# Side-chain preferences at a minibinder interface with Cas4

A loop tyrosine, flanked by basic residues, marked the site occupied by an 89-residue minibinder on the bacterial CRISPR-associated exonuclease Cas4. All structures and binding effects were computed rather than measured, and may be mistaken.

Target sequence: MNTVDFQFITPSHVLHYLFCPRFAYFLYVLHIDEHENRRRLVMKGRDIHALKMVQNKEYLRSKIGVKDKVIDLYLSSHKLHLVGRVDEALFLNDGTAAPLDYKFAFWENRIYKTLRIQQTLYALLIEEKYNIPVHKAYLVYVRSKNHIEELPITLETKKNALDIVHEIFSIVNDGSFPNAKVSKRKCEDCAFRNICVR

Starting binder: NSILFFSSEELVDTLEFQLDLIELGISEELVKEAKEDLKFIVENISDLMIDFEKDDIRENFDDKEDAEEVANKLQRLWDKAKEVVKKSQ

Folding the sequences together gives this model.
């Protein structure tokens, strides 16, 4: 049979792959259910989405130089096998576009690598959808008086993000058993350590 | 039967926000909901899984000081969440 059941990669797929490529393999290729309260356990605060929508966005536009925007944008790419939803896509006065995400958190002078990768994925999706270059992303830390952090999106970060997406797709679509490139300490606490060939 | 996935970042931010809601005590309904959310988290995440999340945090930052600050923050929030849930029983 030559028909392939196509799947799109989500932010959850990316997070699980970044934990360990074999972790993604066990979850998405072998469909082995993670024990109920591990990394799959997700709890959205009942009102967290509503809190993201409360902030005054007018000041953000004036500081960033926004010409136009789209709010709550669903993005998909058949080329990248990727889907996602971004809080806002900004069209800047300099002719570029940028994703903007609201974080209900304090700004503490650091940005998680997983968040940098996620924003780069949104940048790629926005570039494909609108055919407009993306060179930066914006993160708004709501609990720090809407502190705005600008994150550079470079050719190198795009290449790294694309490599990750291609590896995840290879794992999910082809059933390829990947290398476990993680520390022994991480493997000791892994939900799948009893079945993982090390 | 709603299931929520946490990244390490989401776990830190969620614990911090729920604990702050309880401490501030702005509304009895918000405090009640925050305690229920913390109880769900504490009952469904083990101390072993918190060690996983701290290791994931350490890999999220090249700067060792940043990595340890965030990992220690998660540990403090976790200990406080367990204490709050225990007191609510």
């Amino acid at each position: 049979m030559n028909t392939v059941d196509f799947q799109f990669i989500t932010p959850s797929h990316v997070l699980h792959y970044l934990f360990c490529p074999r972790f993604a393999y066990f979850l998405y290729v072998l469909h082995i259910d993670e024990h109920e309260n591990r990394r799959r356990l997700v709890m959205k605060g009942r009102d967290i989405h509503a809190l993201k929508m409360v902030q005054n966005k007018e000041y953000l536009r004036s500081k960033i130089g926004v010409k136009d925007k789209v709010i709550d944008l669903y993005l998909s790419s058949h080329k990248l096998h990727l889907v996602g939803r971004v809080d806002e896509a900004l069209f800047l006065n300099d002719g570029t576009a940028a994703p903007l995400d609201y974080k209900f958190a304090f700004w503490e002078n650091r940005i998680y690598k997983t968040l940098r990768i996620q924003q780069t994925l949104y940048a790629l999706l926005i570039e494909e959808k609108y055919n407009i270059p993306v060179h930066k992303a914006y993160l708004v830390y709501v609990r720090s008086k809407n502190h705005i952090e600008e994150l550079p999106i470079t050719l190198e970060t795009k290449k790294n993000a694309l490599d990750i997406v291609h590896e995840i797709f290879s794992i999910v679509n082809d059933g390829s058993f990947p290398n476990a490139k993680v520390s022994k300490r991480k493997c000791e606490d892994c939900a799948f350590r009893n079945i993982c060939v090390r | 039967n709603s299931i929520l996935f946490f990244s390490s970042e989401e776990l830190v931010d969620t614990l911090e926000f729920q604990l702050d809601l309880i401490e501030l005590g702005i509304s009895e309904e918000l405090v009640k909901e925050a305690k229920e959310d913390l109880k769900f988290i504490v009952e469904n995440i083990s101390d072993l899984m918190i060690d996983f999340e701290k290791d994931d945090i350490r890999e999220n930052f090249d700067d060792k000081e940043d990595a340890e600050e965030v990992a220690n923050k998660l540990q403090r929030l976790w200990d406080k969440a367990k204490e709050v849930v225990k007191k609510s029983q």

Each mutant carried one binder replacement and was compared with the parent sequence, the best design at that point. Only replacements described as retained were carried forward.

## Helix 3 and the following loop

Given p.Phe61Trp, the model expected greatly diminished binding. Binder Phe61, in the loop after helix 3, had rested against target Arg110 and Tyr112, whereas the mutant could not be placed reliably. The larger indole ring may not have fitted there.

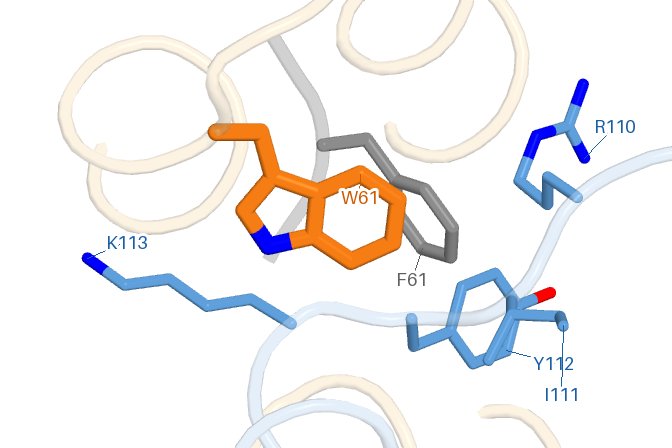
The p.Phe61Trp replacement, with the old side chain gray, the new one orange, and target Arg110, Ile111, Tyr112 and Lys113 blue. Throughout, dashed lines are the polar contacts of just the one model drawn; the discussion ignores those that don't recur across predictions.

Against the parent sequence, p.Asp55Glu won on predicted affinity and was retained. In helix 3, Asp55 had formed a salt bridge with target Arg185 but lay near the like-charged target Asp189. Glutamate kept the bridge and leaned against target Arg185 and Lys186 as the binder shifted. Its extra methylene plausibly eased the repulsion.

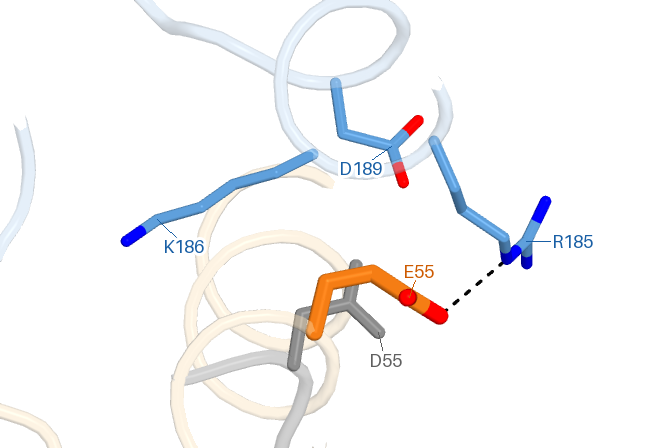
p.Asp55Glu beside target Arg185, Lys186 and Asp189.

Repeated in the new parent sequence, p.Phe61Trp probably impaired binding severely. Phenylalanine had contacted target Arg110, Ile111 and Tyr112, and tryptophan again left the binder's placement uncertain, suggesting a size limit in both backgrounds.

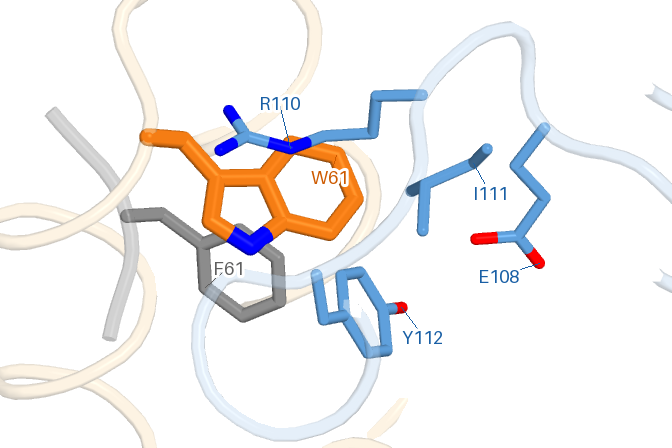
p.Phe61Trp beside target Glu108, Arg110, Ile111 and Tyr112.

## Helices 1 and 4

The p.Phe17Tyr mutant was predicted to bind far less avidly than the parent sequence. Phe17 of helix 1 had lain against target Lys44, Gly45, Ile48 and His49, but tyrosine yielded no dependable complex. Burying a hydroxyl without a hydrogen-bond partner was one possible cause.

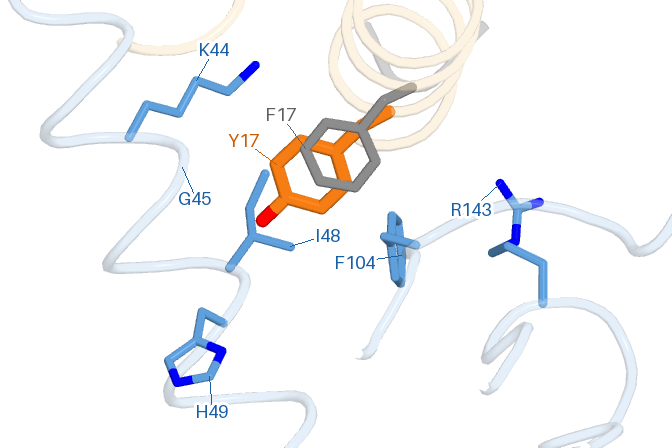
p.Phe17Tyr with target Lys44, Gly45, Ile48 and His49.

In the calculations, p.Glu69Val appeared neutral. This helix 4 position exchanged a salt bridge with target Arg110 for simple packing against it. Binder Asp66 gained a bridge to the same arginine, which may have compensated.

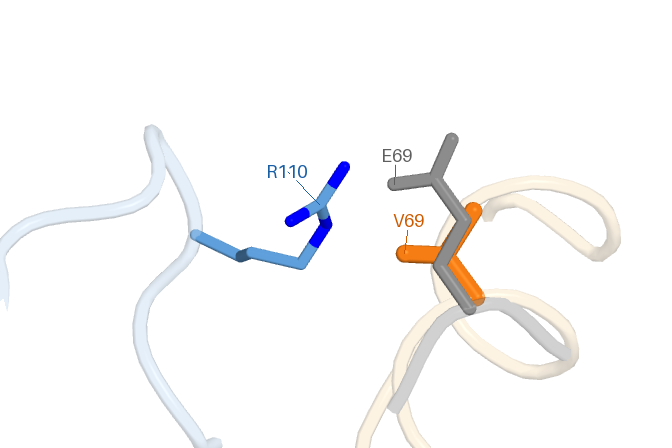
p.Glu69Val beside target Arg110.

The modelled affinity of p.Lys73His sank far below that of the parent sequence. Lys73 of helix 4 had formed a salt bridge with target Glu108, which the shorter, largely uncharged histidine scarcely reached. Losing that pair probably contributed, and binder Asp20 also lost its packing against target Arg143.

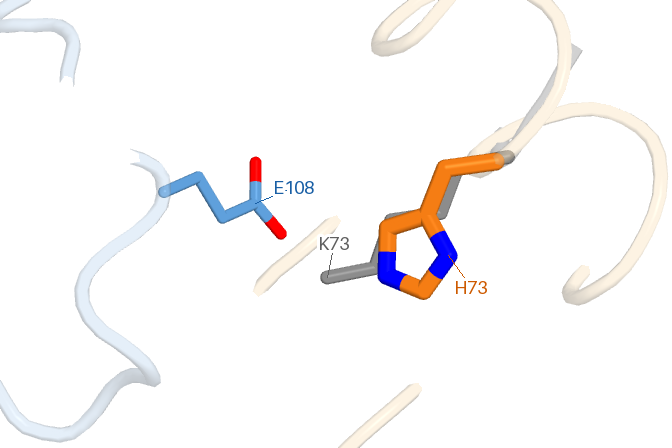
p.Lys73His beside target Glu108.

## The surface around target Phe19 and Asp189

Given p.Phe5Gln, the model expected diminished binding. Phe5, in the binder's N-terminal loop, had contacted target His16, Phe19 and Phe23, with a backbone hydrogen bond to target Arg38. Glutamine kept only the phenylalanine contacts, and binder Asn60 lost a hydrogen bond to target Thr114. A polar amide presumably suited this aromatic patch less well.

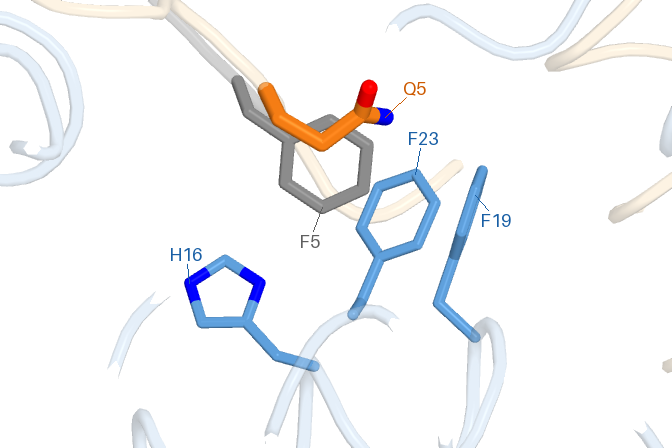
p.Phe5Gln with target His16, Phe19 and Phe23.

Against the parent sequence, p.Phe52Ala won on computed affinity and was retained. Phe52 of helix 3 had touched target Phe19, Phe23, Lys186, Asp189 and Cys190, of which alanine kept only Lys186. The binder moved, however, so that its Ser46 hydrogen-bonded to target Asp189, its Met49 met the same residue, and its Glu55 reached target Ser183. Binder Ile3 lost backbone hydrogen bonds to target Asp33 and His35. Removing bulk apparently let helix 3 settle more favorably.

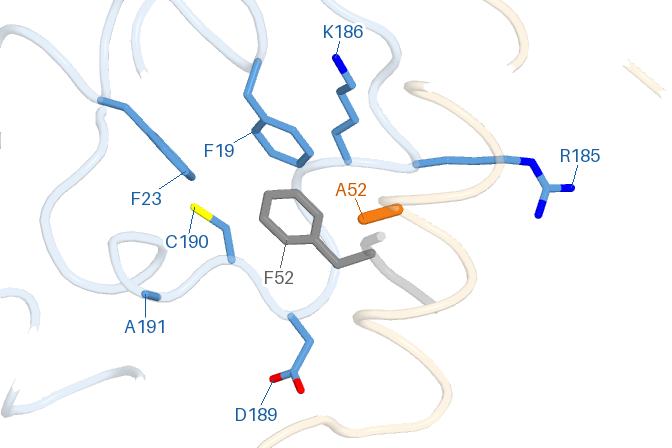
p.Phe52Ala with target Phe19, Phe23, Lys186, Asp189 and Cys190.

The p.Ala52His replacement probably impaired binding. Histidine restored contacts with target Phe19, Asp189 and Cys190, but the binder shifted and its Ser46, Met49 and Glu55 lost their new interactions. A ring here seemed to undo the seating that alanine allowed.

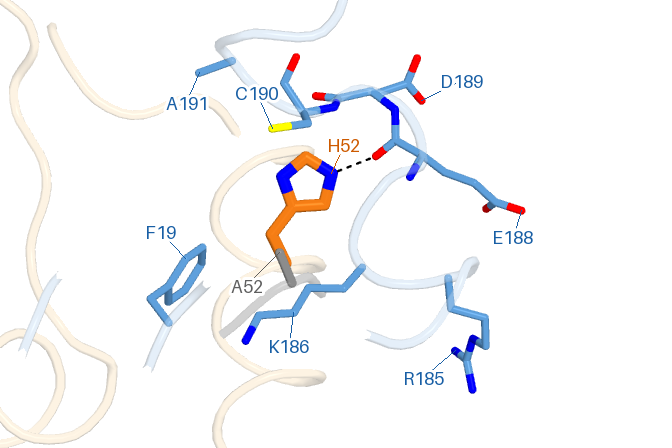
p.Ala52His with target Phe19, Lys186, Asp189 and Cys190.

The p.Ala52Asp mutant was expected to bind much less avidly than the parent sequence. Aspartate hydrogen-bonded to the backbone of target Cys190 but brought negative charge near target Asp189, from which binder Ser46 and Met49 disengaged. Repulsion could explain why it fared worse than histidine.

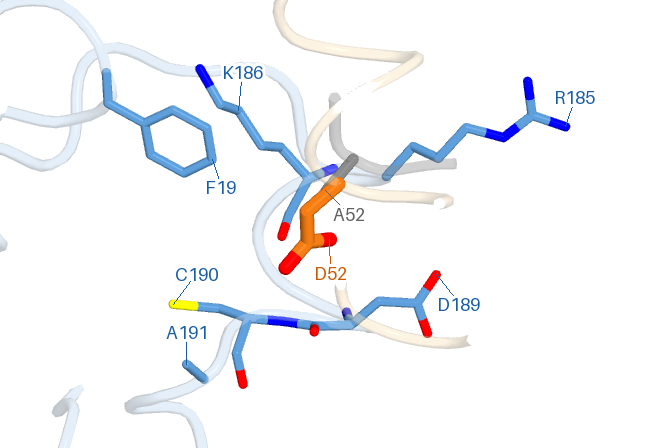
p.Ala52Asp with target Lys186, Asp189 and Cys190.

## Helices 1 and 2 along the target loops

In the calculations, p.Phe40Tyr appeared neutral. Phe40 of helix 2 had rested on target Arg39, whereas tyrosine found no consistent partner, and binder Ile41 parted from target Leu41. These contacts seemingly contributed little.

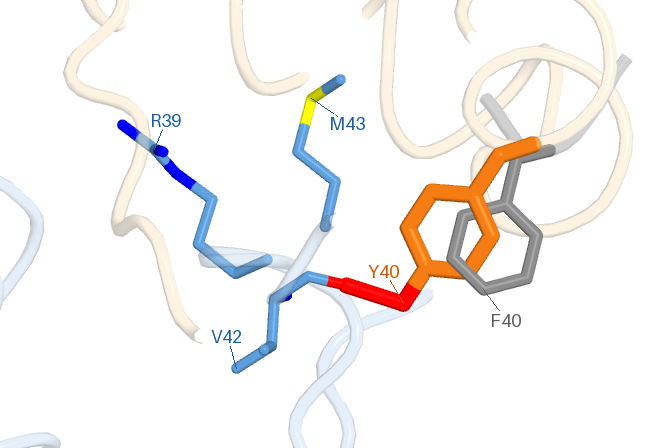
p.Phe40Tyr near target Arg39, Val42 and Met43.

The predicted affinity of p.Phe17Leu stayed level with that of the parent sequence. Binder Phe17 by then lay against target Phe104, while leucine met target Lys44 instead, and binder Ile3 regained its backbone hydrogen bonds. An aromatic ring thus seemed dispensable in this pose.

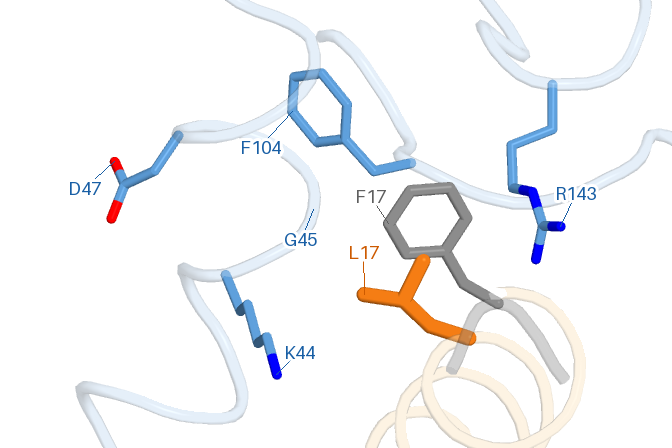
p.Phe17Leu with target Lys44, Gly45 and Phe104.

Given p.Asn44Glu, the model expected essentially unaltered binding. Asn44 of helix 2 had only grazed target Arg39, and glutamate merely brushed target His35, so the added charge probably lacked a close partner.

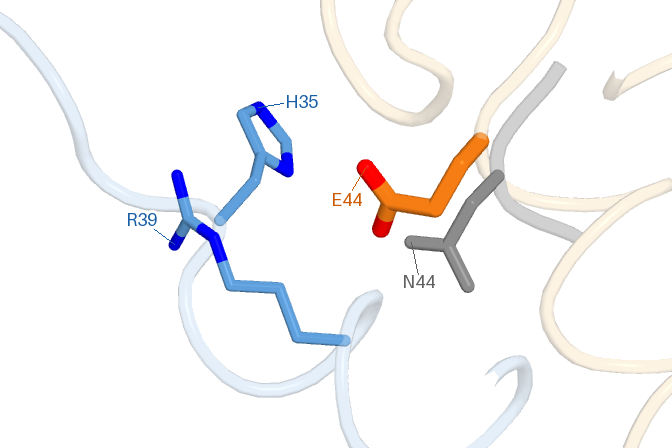
p.Asn44Glu near target His35 and Arg39.

Against the parent sequence, p.Phe17Met tied on predicted affinity. Contact moved from target Phe104 to Gly45, and the backbone bonds of binder Ile3 again returned. Position 17 appeared to accept varied nonpolar side chains, although the more polar tyrosine had been tested only in an earlier pose.

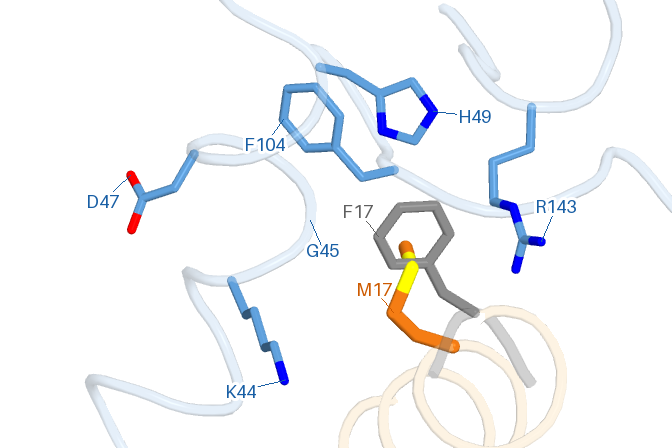
p.Phe17Met with target Lys44, Gly45 and Phe104.

## Around target Asp189 and Glu108

The p.Ala52Leu replacement probably impaired binding. Leucine reached beyond target Lys186 to Asp189 and Cys190, and the shifted binder lost the same Ser46, Met49 and Glu55 contacts as with histidine. Because leucine is neither polar nor aromatic, size was the likely shared problem.

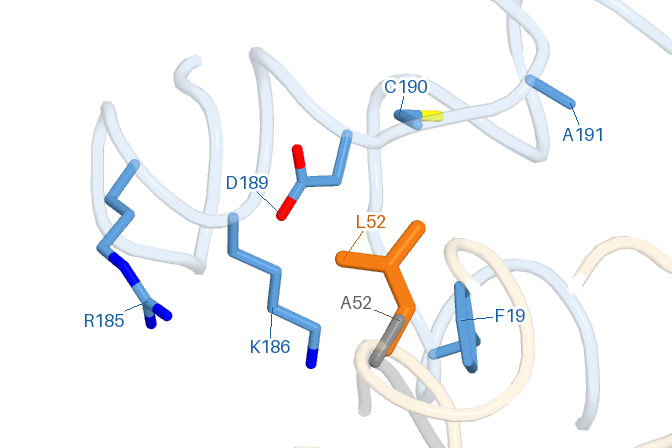
p.Ala52Leu with target Lys186, Asp189 and Cys190.

The p.Glu16Leu mutant was predicted to bind far less avidly than the parent sequence. Glu16 of helix 1 had lain against target Phe106, close to the like-charged target Glu108. Leucine removed that charge pairing but lost Phe106 and hardly met Glu108. The binder moved, separating its Ser46, Glu55 and Phe61 from target Asp189, Ser183 and Ile111, respectively. Glutamate may have helped hold the overall pose, though local contacts did not fully explain so large a drop.

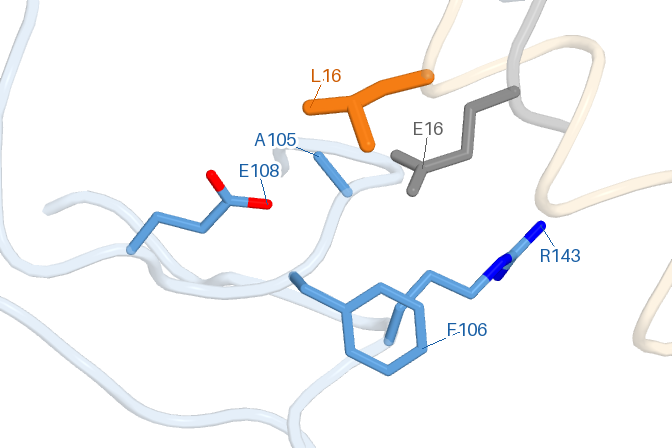
p.Glu16Leu with target Ala105, Phe106, Glu108 and Arg143.

## The N-terminal loop and the start of helix 3

In the calculations, p.Ile3Val appeared neutral. Binder Ile3 had lacked a stable partner, whereas valine formed backbone hydrogen bonds with target Asp33 and His35 and touched target Ala191 and Phe192. As in the leucine and methionine mutants at position 17, attaching this loop brought no evident benefit.

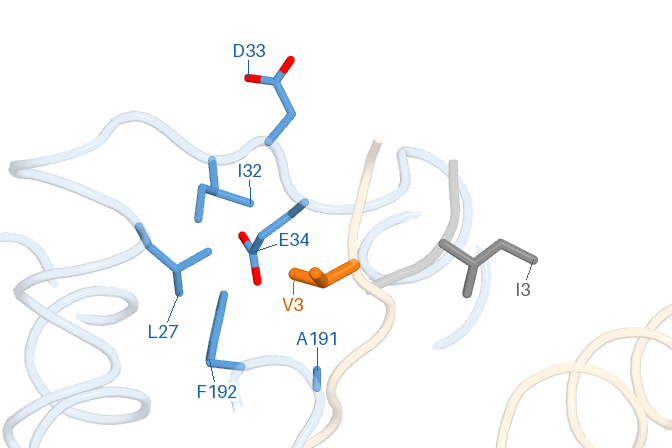
p.Ile3Val near target Asp33, Ala191 and Phe192, with the old binder superimposed on the new pose.

The computed affinity of p.Leu48Gly sank below that of the parent sequence. Leu48 of helix 3 had pressed against target Asp189, a contact that glycine all but lost. Both the missing side chain and glycine's poor helix propensity may have mattered.

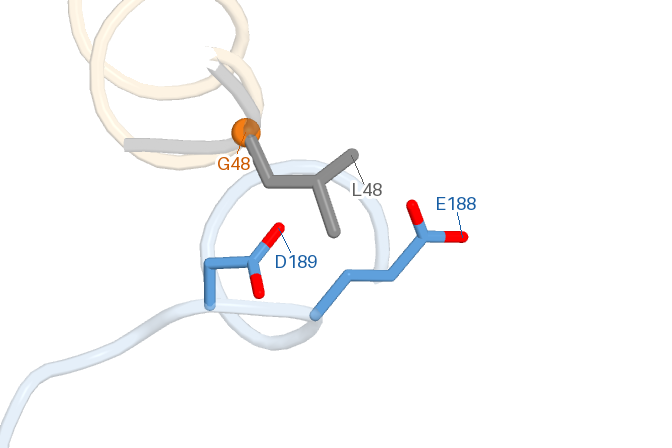
p.Leu48Gly beside target Glu188 and Asp189.

## The whole interface

The best design was p.Phe52Ala/p.Asp55Glu. It was predicted to bind far better than the starting binder, and its interface was modelled with confidence.

Final binder: NSILFFSSEELVDTLEFQLDLIELGISEELVKEAKEDLKFIVENISDLMIDAEKEDIRENFDDKEDAEEVANKLQRLWDKAKEVVKKSQ

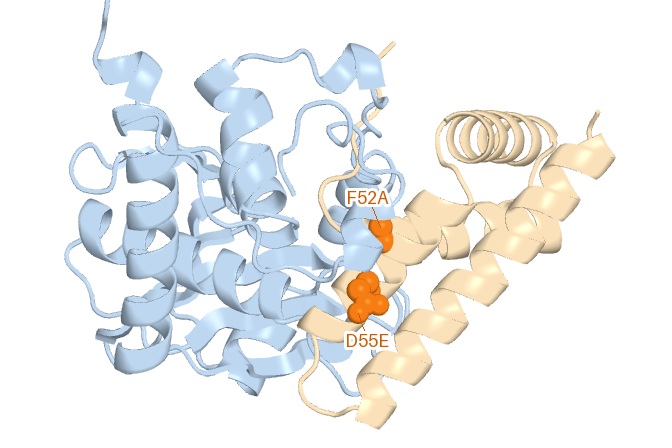
The final complex, with the target pale blue, the binder pale orange and the p.Phe52Ala/p.Asp55Glu side chains as orange spheres.

Opposite target Ser183 to Asp189, the predictions favored a binder with a small alanine at 52, glutamate rather than aspartate at 55, and leucine rather than glycine at 48. Along the target loop from Phe106 to Tyr112, they favored binder Glu16, a long cationic side chain at 73, and phenylalanine at 61. Binder Phe5 also outperformed glutamine, although in an earlier pose.

Other polar contacts were present but untested. Binder Glu9 and Asp13 paired with target Lys103, binder Asp20 with target Arg143, and binder Asp56 and Glu59 with target Lys186, while binder Asn60 hydrogen-bonded to target Lys113 and Thr114.

Binder positions 3, 40, 44 and 69 tolerated the replacements tried, and 17 accepted leucine or methionine. The predictions disfavored bulk or negative charge at 52, tryptophan at 61, tyrosine at 17, histidine at 73 and leucine at 16. Overall, they favored side chains that complemented this largely basic surface and appeared to let the helices seat well, even at the cost of local contacts.